The starting design is a 73-residue minibinder that lays two helices against Gp37, a protein from Actinomycetes. Everything said here about structures and binding is computed, not measured.

Target: MTTSRVPDLIDALVAALQASGGLTGVKVVDGPVVTDSAAEEWVFVGYDGDPEGDFTAATAQQEWAGLGAKKKNEDITVTCAVLVQRGSTDVRACRVRTYEVLAAVESVLRADPSLGFPTPTVCAVTEHAFHPEQTPDGIQGRLPFTVTCTTRI

Starting design: GKAERARRRKRMFALLEVLHEALQRFFREAKRELERRGASGRALELLERARKASNRFIFDVQMALGAEARRDQ

In silico complex, binder last:
Amino acid sequence: MTTSRVPDLIDALVAALQASGGLTGVKVVDGPVVTDSAAEEWVFVGYDGDPEGDFTAATAQQEWAGLGAKKKNEDITVTCAVLVQRGSTDVRACRVRTYEVLAAVESVLRADPSLGFPTPTVCAVTEHAFHPEQTPDGIQGRLPFTVTCTTRI
Amino acid sequence: GKAERARRRKRMFALLEVLHEALQRFFREAKRELERRGASGRALELLERARKASNRFIFDVQMALGAEARRDQ
């Protein structure tokens, strides 16, 4: 018995992104992770990259799939982010690379929009907003985005 | 050398993780207590600013340690 697909969806998304050749060199992490890392590029699943935020990983809405139904429709939004850190002040290069990483994430979902879940299941990158910031260690591009999933449990 | 600096960075990441978790617990409990006492909106606002500032500080130190690690490669 399953009350929500959220846990399995997050796991499947992390696994699919970690397995993608298009994200080689990008560290894909589950949630806000404190690690000893030399990485310059991250994709966070379940975290919007804002340390000042509330750390909401996902939200979901559920409703019965019709009168007398034994199944529910579930609409899930997973909070994610791309984070690109550079040692230069070149905002344009950082912006371009940050969106290249998002495009690689989108390519994974375009190739497998169900992420292996039973029909009906469709996942997509939907909302995103780009936040460049000049830091003492160079330009940082933070690109929160959402993965929405319409599924039935 | 490089190996010793890497070990120091690893220890610092571990300490920051402990600090972060302790601070999140503190802020959650403090907010709960202020709400129970019917504290003013100003008191709750100041607590939220402190939570954000502490999280920003920890994140910035982590990024600085990462930048140091990249220079050591």

The site is mostly loops. On the binder's first helix, Phe13 and Glu17 meet the target's Val34 to Asp36, while His20 and Gln24 rest on target Phe55. The second helix runs from the target's Pro51 to Gly53 loop across to Glu40. This design is the first running best.

## Asn55Val + Arg56Tyr

Does the binder still match the running best with Asn55Val + Arg56Tyr? No, it is predicted to bind less well. Binder Asn55 hydrogen bonds to the backbone of target Pro51, and Arg56 forms a salt bridge with target Glu52. Valine and tyrosine cannot repeat these roles, and no reliable pose emerges.

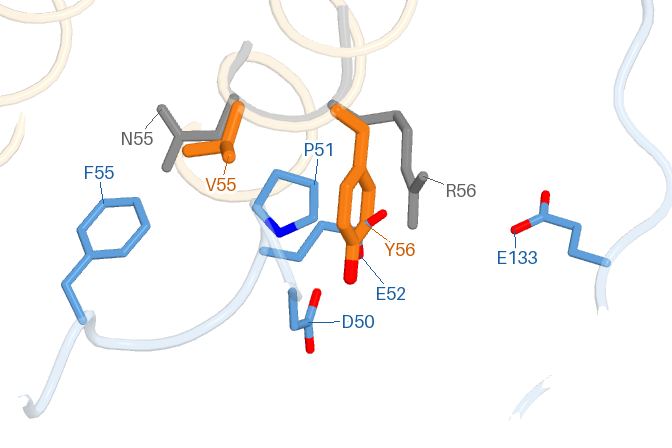
Asn55Val + Arg56Tyr overlaid on the earlier pose near target Pro51 and Glu52, with old side chains gray, new ones orange and target residues blue. Throughout, dashed lines are the polar contacts of just the one model drawn; a bond that most other predictions lack is treated as absent in the text.

## Asn55Val + Arg56Lys

Is Asn55Val + Arg56Lys better, worse or the same? Worse, by prediction, with an uncertain pose. Lysine preserves the positive charge facing target Glu52, so charge alone does not rescue the pair. The shared valine may be responsible, or arginine's shape may matter.

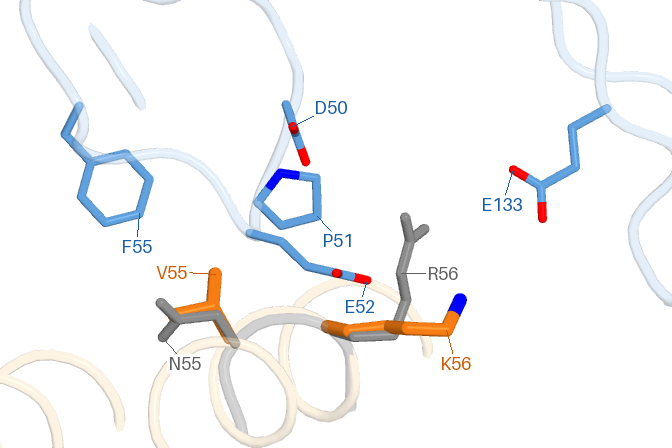
Asn55Val + Arg56Lys overlaid on the earlier pose near target Pro51 and Glu52.

## Phe13His + Ala69Val

Is this a worse binder after Phe13His + Ala69Val? Yes, it is expected to bind worse, and its placement is unclear. Histidine puts a more polar ring where Phe13 meets target Thr35 and Asp36. Valine, a poorer helix former than alanine, adds bulk by target Ala38.

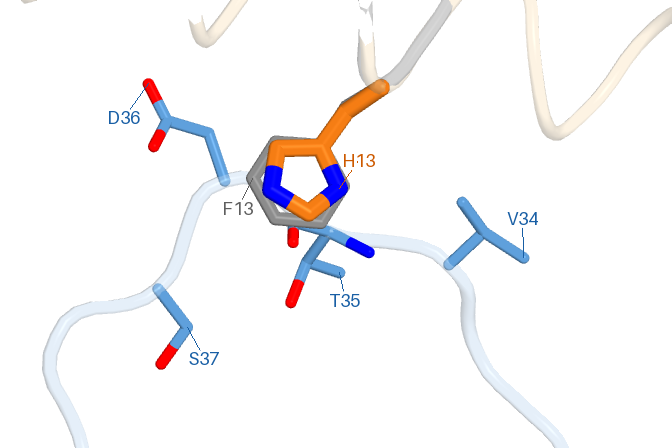
Phe13His overlaid on the earlier pose near target Thr35 and Asp36.

## Lys52Arg + Phe59Val

How does Lys52Arg + Phe59Val stack up against the running best? It falls behind in predicted binding, without a settled pose. Arginine keeps the charge beside target Glu52. The likelier cost is losing binder Phe59, whose ring covers target Pro51 and Leu83 with a reach valine lacks.

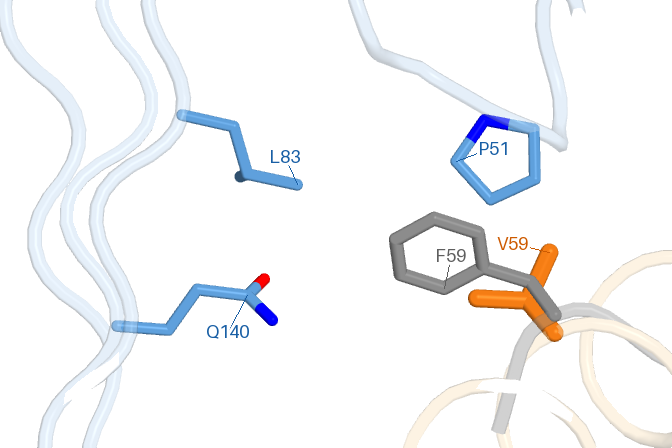
Phe59Val overlaid on the earlier pose near target Pro51 and Leu83.

## His20Val + Arg56Ile

Does His20Val + Arg56Ile retain less affinity? Yes, computed affinity drops, and the docking is uncertain. The binder gives up both a ring against target Phe55 and its salt bridge to target Glu52, and either loss could matter.

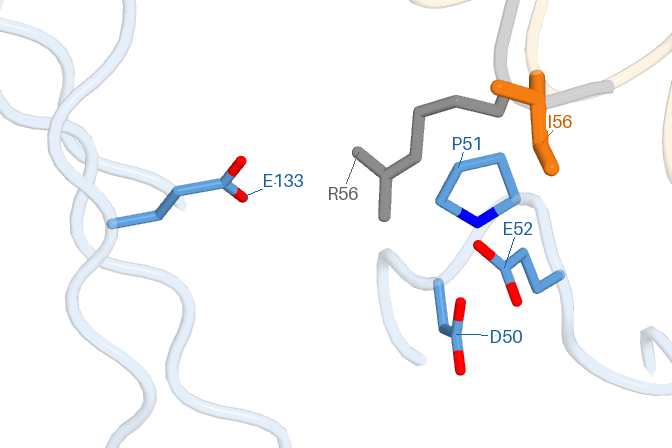
Arg56Ile near target Pro51 and Glu52.

## Phe13Tyr + Lys52Arg

True or false: with Phe13Tyr + Lys52Arg, the binder no longer matches the running best. False; predicted binding is about the same. Tyrosine still lies against target Thr35 and Asp36, and arginine against target Glu52. The edits are not kept, but tolerance of arginine here points to Phe59Val as the earlier problem.

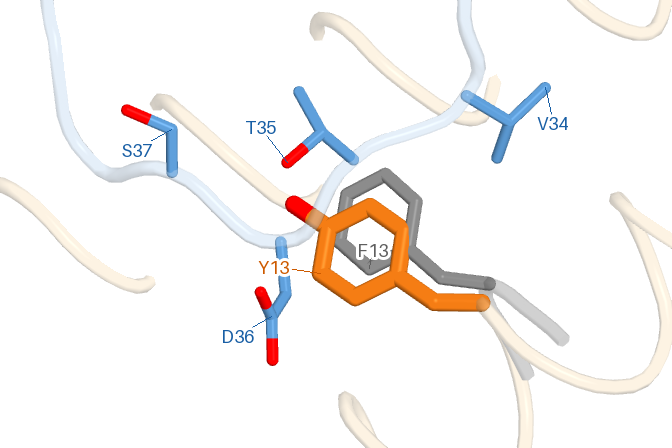
Phe13Tyr near target Thr35 and Asp36.

## Gln62Asn + Arg70Gln

Does Gln62Asn + Arg70Gln come out better, worse or the same? The prediction is worse, with no dependable pose. Binder Arg70 pairs with target Glu40 and hydrogen bonds to the Ala39 backbone, and neutral glutamine cannot form that salt bridge. Asparagine also shortens the side chain touching target Val34.

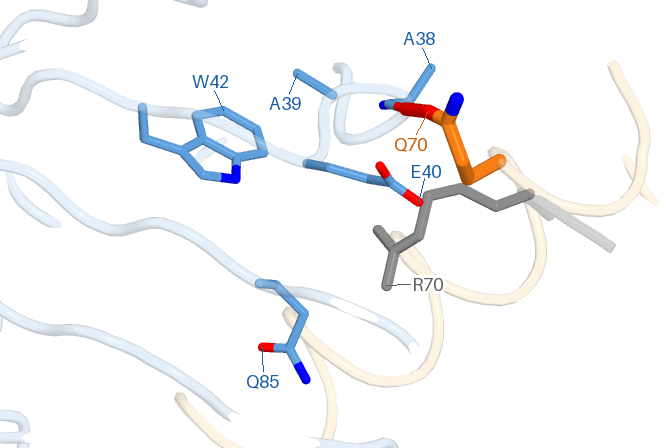
Arg70Gln near target Ala39 and Glu40.

## Lys52Trp + Ala69Phe

Does Lys52Trp + Ala69Phe make a worse binder? Yes, modelled binding weakens and the pose is unresolved. Large rings replace a flexible, positive side chain by target Glu52 and a tiny one by target Ala38. Lost charge or crowding could explain it.

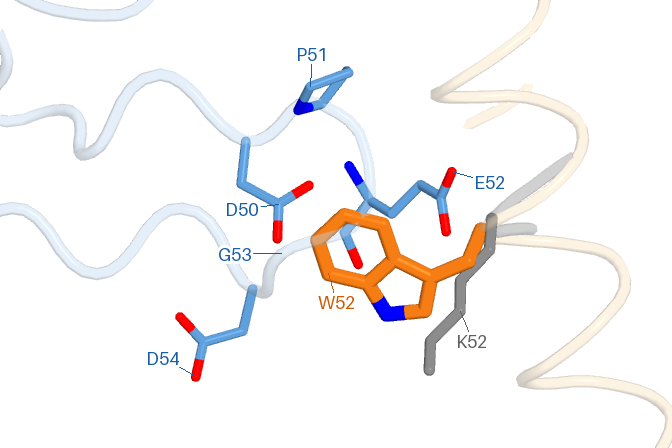
Lys52Trp overlaid on the earlier pose near target Glu52.

## Arg9Tyr + Gln62Leu

Where does Arg9Tyr + Gln62Leu stand against the running best? Behind it in expected binding, with no convincing pose. Binder Arg9 has no stable target contact so far, and leucine looks a reasonable replacement for Gln62 against target Val34, so the contacts do not explain this result.

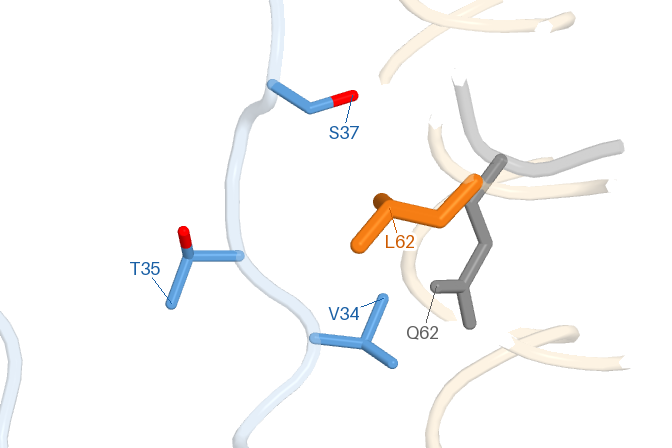
Gln62Leu near target Val34 and Thr35.

## Lys10Tyr + Phe13Tyr

Is affinity lower with Lys10Tyr + Phe13Tyr? Yes, it is predicted to fall, and the placement is doubtful. Since Phe13Tyr is tolerated alongside Lys52Arg, suspicion rests on Lys10Tyr. Binder Lys10 only grazes target Asp36, but its positive charge may still help there.

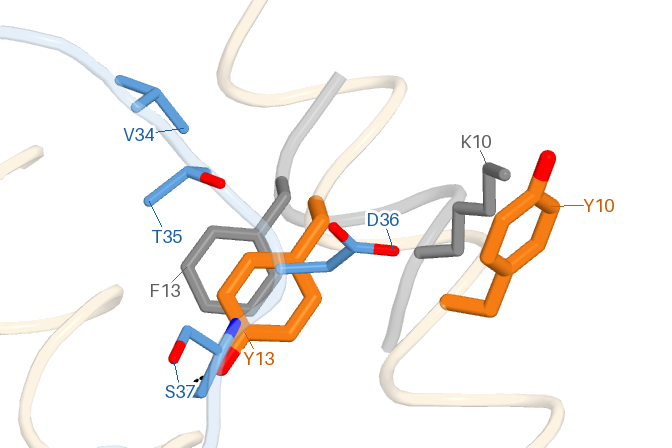
Lys10Tyr + Phe13Tyr near target Thr35 and Asp36.

## Lys52Tyr + Arg70Asn

True or false: Lys52Tyr + Arg70Asn leaves the binder short of the running best. True, it is computed to bind less well, with no firm pose. The edits remove positive charges facing target Glu52 and Glu40, plausibly a poor trade on this acidic surface.

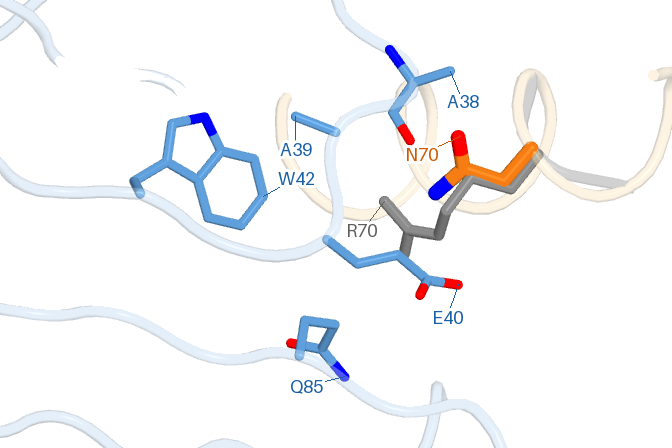
Arg70Asn overlaid on the earlier pose near target Ala39 and Glu40.

## Phe13Val + Asn55Phe

Is Phe13Val + Asn55Phe better, worse or the same? Far better, by prediction, and it becomes the running best. Binder Phe55 trades asparagine's hydrogen bond for packing against the rings of target Pro51 and Phe55, natural partners for an aromatic side chain. Val13 keeps target Thr35 and Asp36 and adds Val34.

Elsewhere, binder Arg9 gains a salt bridge to target Asp36 and Leu16 reaches Val34, while His20, Phe59 and Gln62 lose their packing on target Phe55, Leu83 and Val34, respectively. The binder seems to reseat itself, and neither edit can take sole credit.

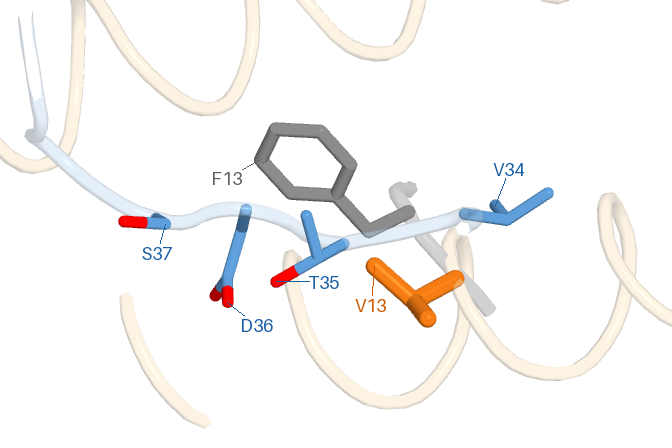
Phe13Val near target Val34, Thr35 and Asp36.

## Arg9Leu + Lys52Met

Is the binder worse after Arg9Leu + Lys52Met? Yes, predicted binding is far worse, and no clear pose remains. Leucine cannot keep Arg9's new salt bridge to target Asp36, and methionine removes the charge beside target Glu52. Hydrophobic side chains seem ill suited to these acidic neighbors.

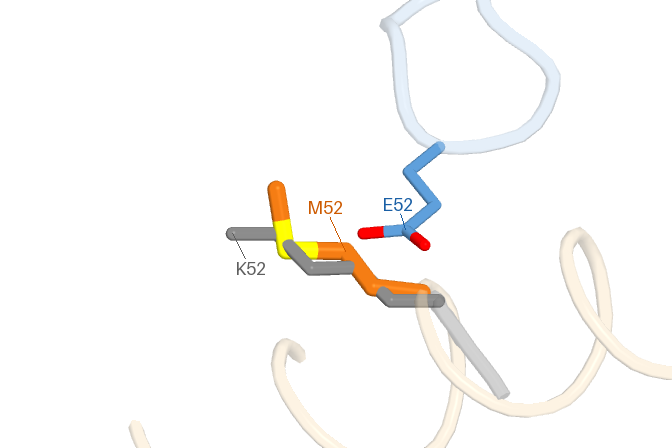
Lys52Met overlaid on the earlier pose near target Glu52.

## Glu17Arg + Glu21Asn

How does Glu17Arg + Glu21Asn compare with the running best? It moves ahead in modelled binding, and both edits carry forward. Binder Arg17 keeps glutamate's packing on target Val34 and adds a hydrogen bond to its backbone, while His20 regains target Phe55. Position 21 has no lasting contact before or after, though shedding negative charge at either position may help.

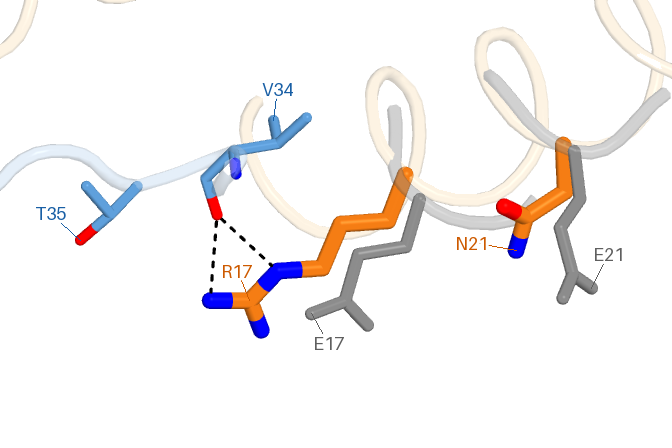
Glu17Arg + Glu21Asn with target Val34 and Thr35.

## Arg11Glu + Gln62Ser

Does Arg11Glu + Gln62Ser hold less affinity? No, it is predicted to hold more, and becomes the running best. Binder Gln62 by now hydrogen bonds to the backbone of target Val33; the shorter serine bonds to that of Thr35 instead. Binder Ile58 gains target Val34, while Val13 loses it and Arg70 loses its bond to target Ala39. Position 11 stays out of steady contact, making serine the likelier contributor, though it is not tested alone.

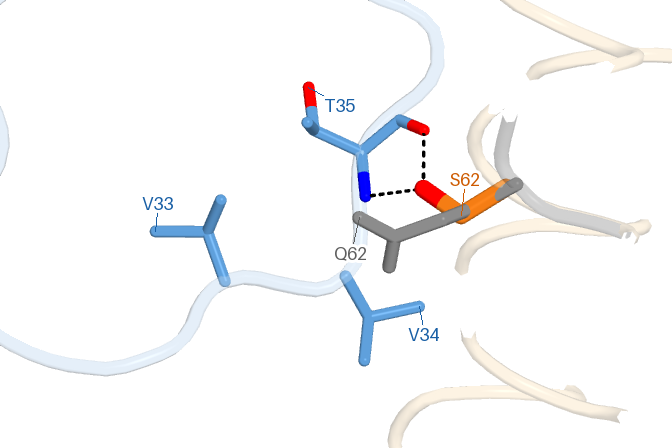
Gln62Ser near target Val33, Val34 and Thr35.

## Arg51Lys + Phe55Pro

True or false: with Arg51Lys + Phe55Pro, the binder no longer keeps up. True, expected binding is far weaker, and the pose is undetermined. Proline removes the ring against target Pro51 and Phe55 and tends to break helices. Lysine may also fail to reproduce Arg51's hydrogen bonds to the backbone of target Glu52 and Gly53.

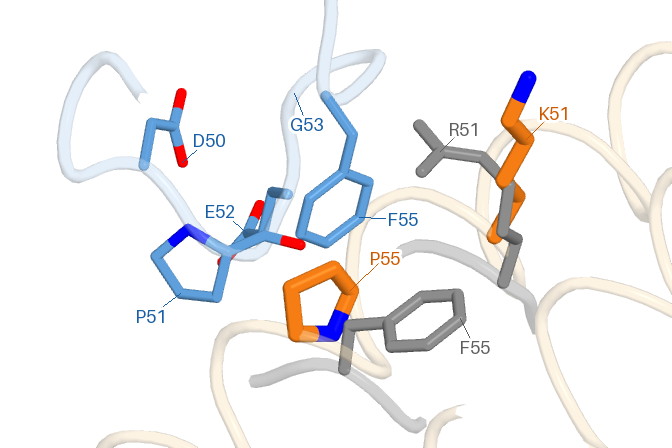
Arg51Lys + Phe55Pro overlaid on the earlier pose near target Pro51, Gly53 and Phe55.

## Lys52Arg + Phe55Lys

Does Lys52Arg + Phe55Lys fare better, worse or the same? Far worse in the prediction, with no trustworthy pose. Arginine beside target Glu52 is tolerated in an earlier design, so the probable cause is placing charged lysine against the nonpolar rings of target Pro51 and Phe55.

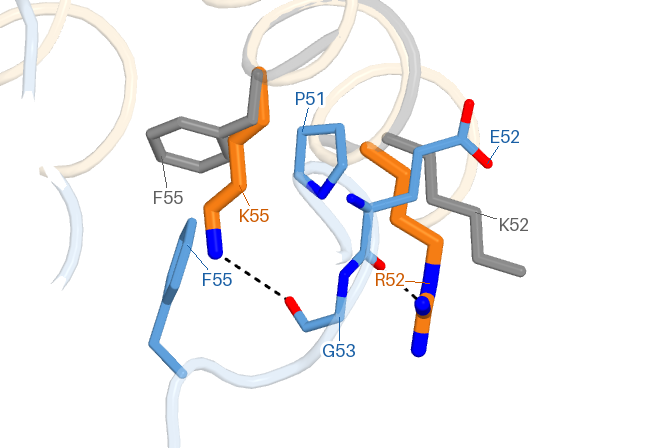
Lys52Arg + Phe55Lys near target Pro51, Glu52 and Phe55.

## Arg51Met + Phe55Tyr

Is binding worse after Arg51Met + Phe55Tyr? Yes, it is computed to be far worse. Methionine loses Arg51's backbone bonds to target Glu52 and Gly53 and finds no stable substitute. Tyrosine keeps target Phe55 but loses Pro51. Binder His20 leaves target Val34 and Gln24 leaves target Phe55. Gains by Ala69 on target Ala38 and Arg70 on Ala39 apparently cannot compensate.

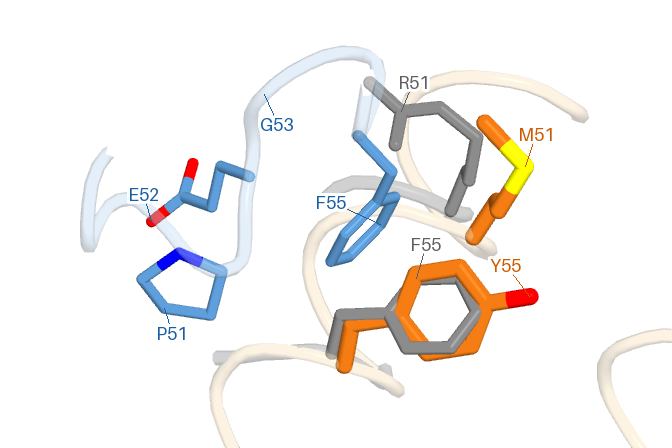
Arg51Met + Phe55Tyr near target Pro51, Glu52, Gly53 and Phe55.

## Phe55Trp + Ser62Val

How does Phe55Trp + Ser62Val measure up? It lands far behind in predicted binding, without a credible pose. Tryptophan may be too bulky against target Pro51 and Phe55, and valine lacks serine's hydroxyl for bonding to target Thr35.

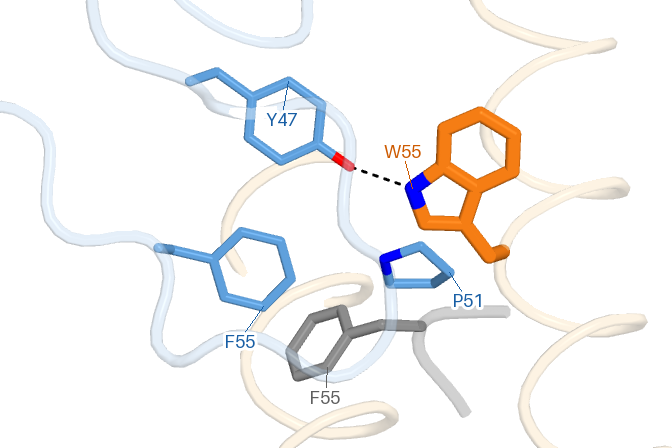
Phe55Trp near target Tyr47, Pro51 and Phe55.

## What this target wants

The best design carries Arg11Glu + Phe13Val + Glu17Arg + Glu21Asn + Asn55Phe + Gln62Ser. It is predicted to bind far better than the start, with a confidently modelled interface.

Final design: GKAERARRRKEMVALLRVLHNALQRFFREAKRELERRGASGRALELLERARKASFRFIFDVSMALGAEARRDQ

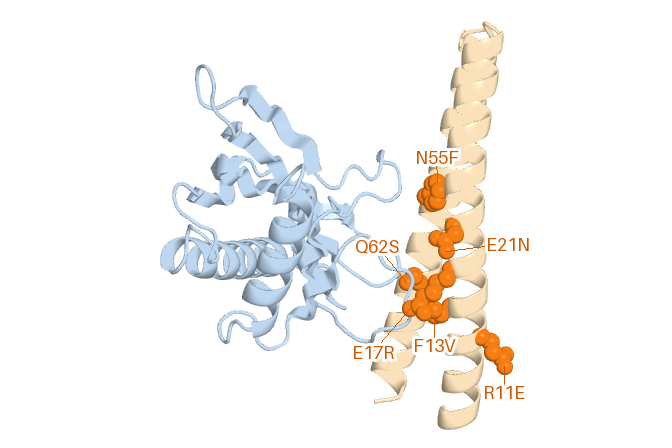
The final complex, with the target pale blue, the binder pale orange and side chains that differ from the start as orange spheres.

The predictions favor positive side chains facing the target's acids: binder Arg9 and Lys10 at Asp36, Lys52 and Arg56 at Glu52, and Arg70 at Glu40. They also favor hydrogen bonds to the target's loop backbone, from binder Arg17 to Val34, Arg51 to Glu52 and Gly53, and a small serine at 62 to Thr35.

For packing, they favor phenylalanine at binder positions 55 and 59 over target Pro51, with position 55, His20 and Gln24 meeting target Phe55. Binder Leu16 and Ile58 cover target Val34, and a compact Val13 sits by Thr35 and Asp36.

The predictions argue against neutralizing those positive side chains, shrinking Phe59, enlarging Ala69, putting hydrophobic residues at 62, or replacing binder Phe55, even with another aromatic. Because every edit comes paired with another, these single-position preferences remain inferences.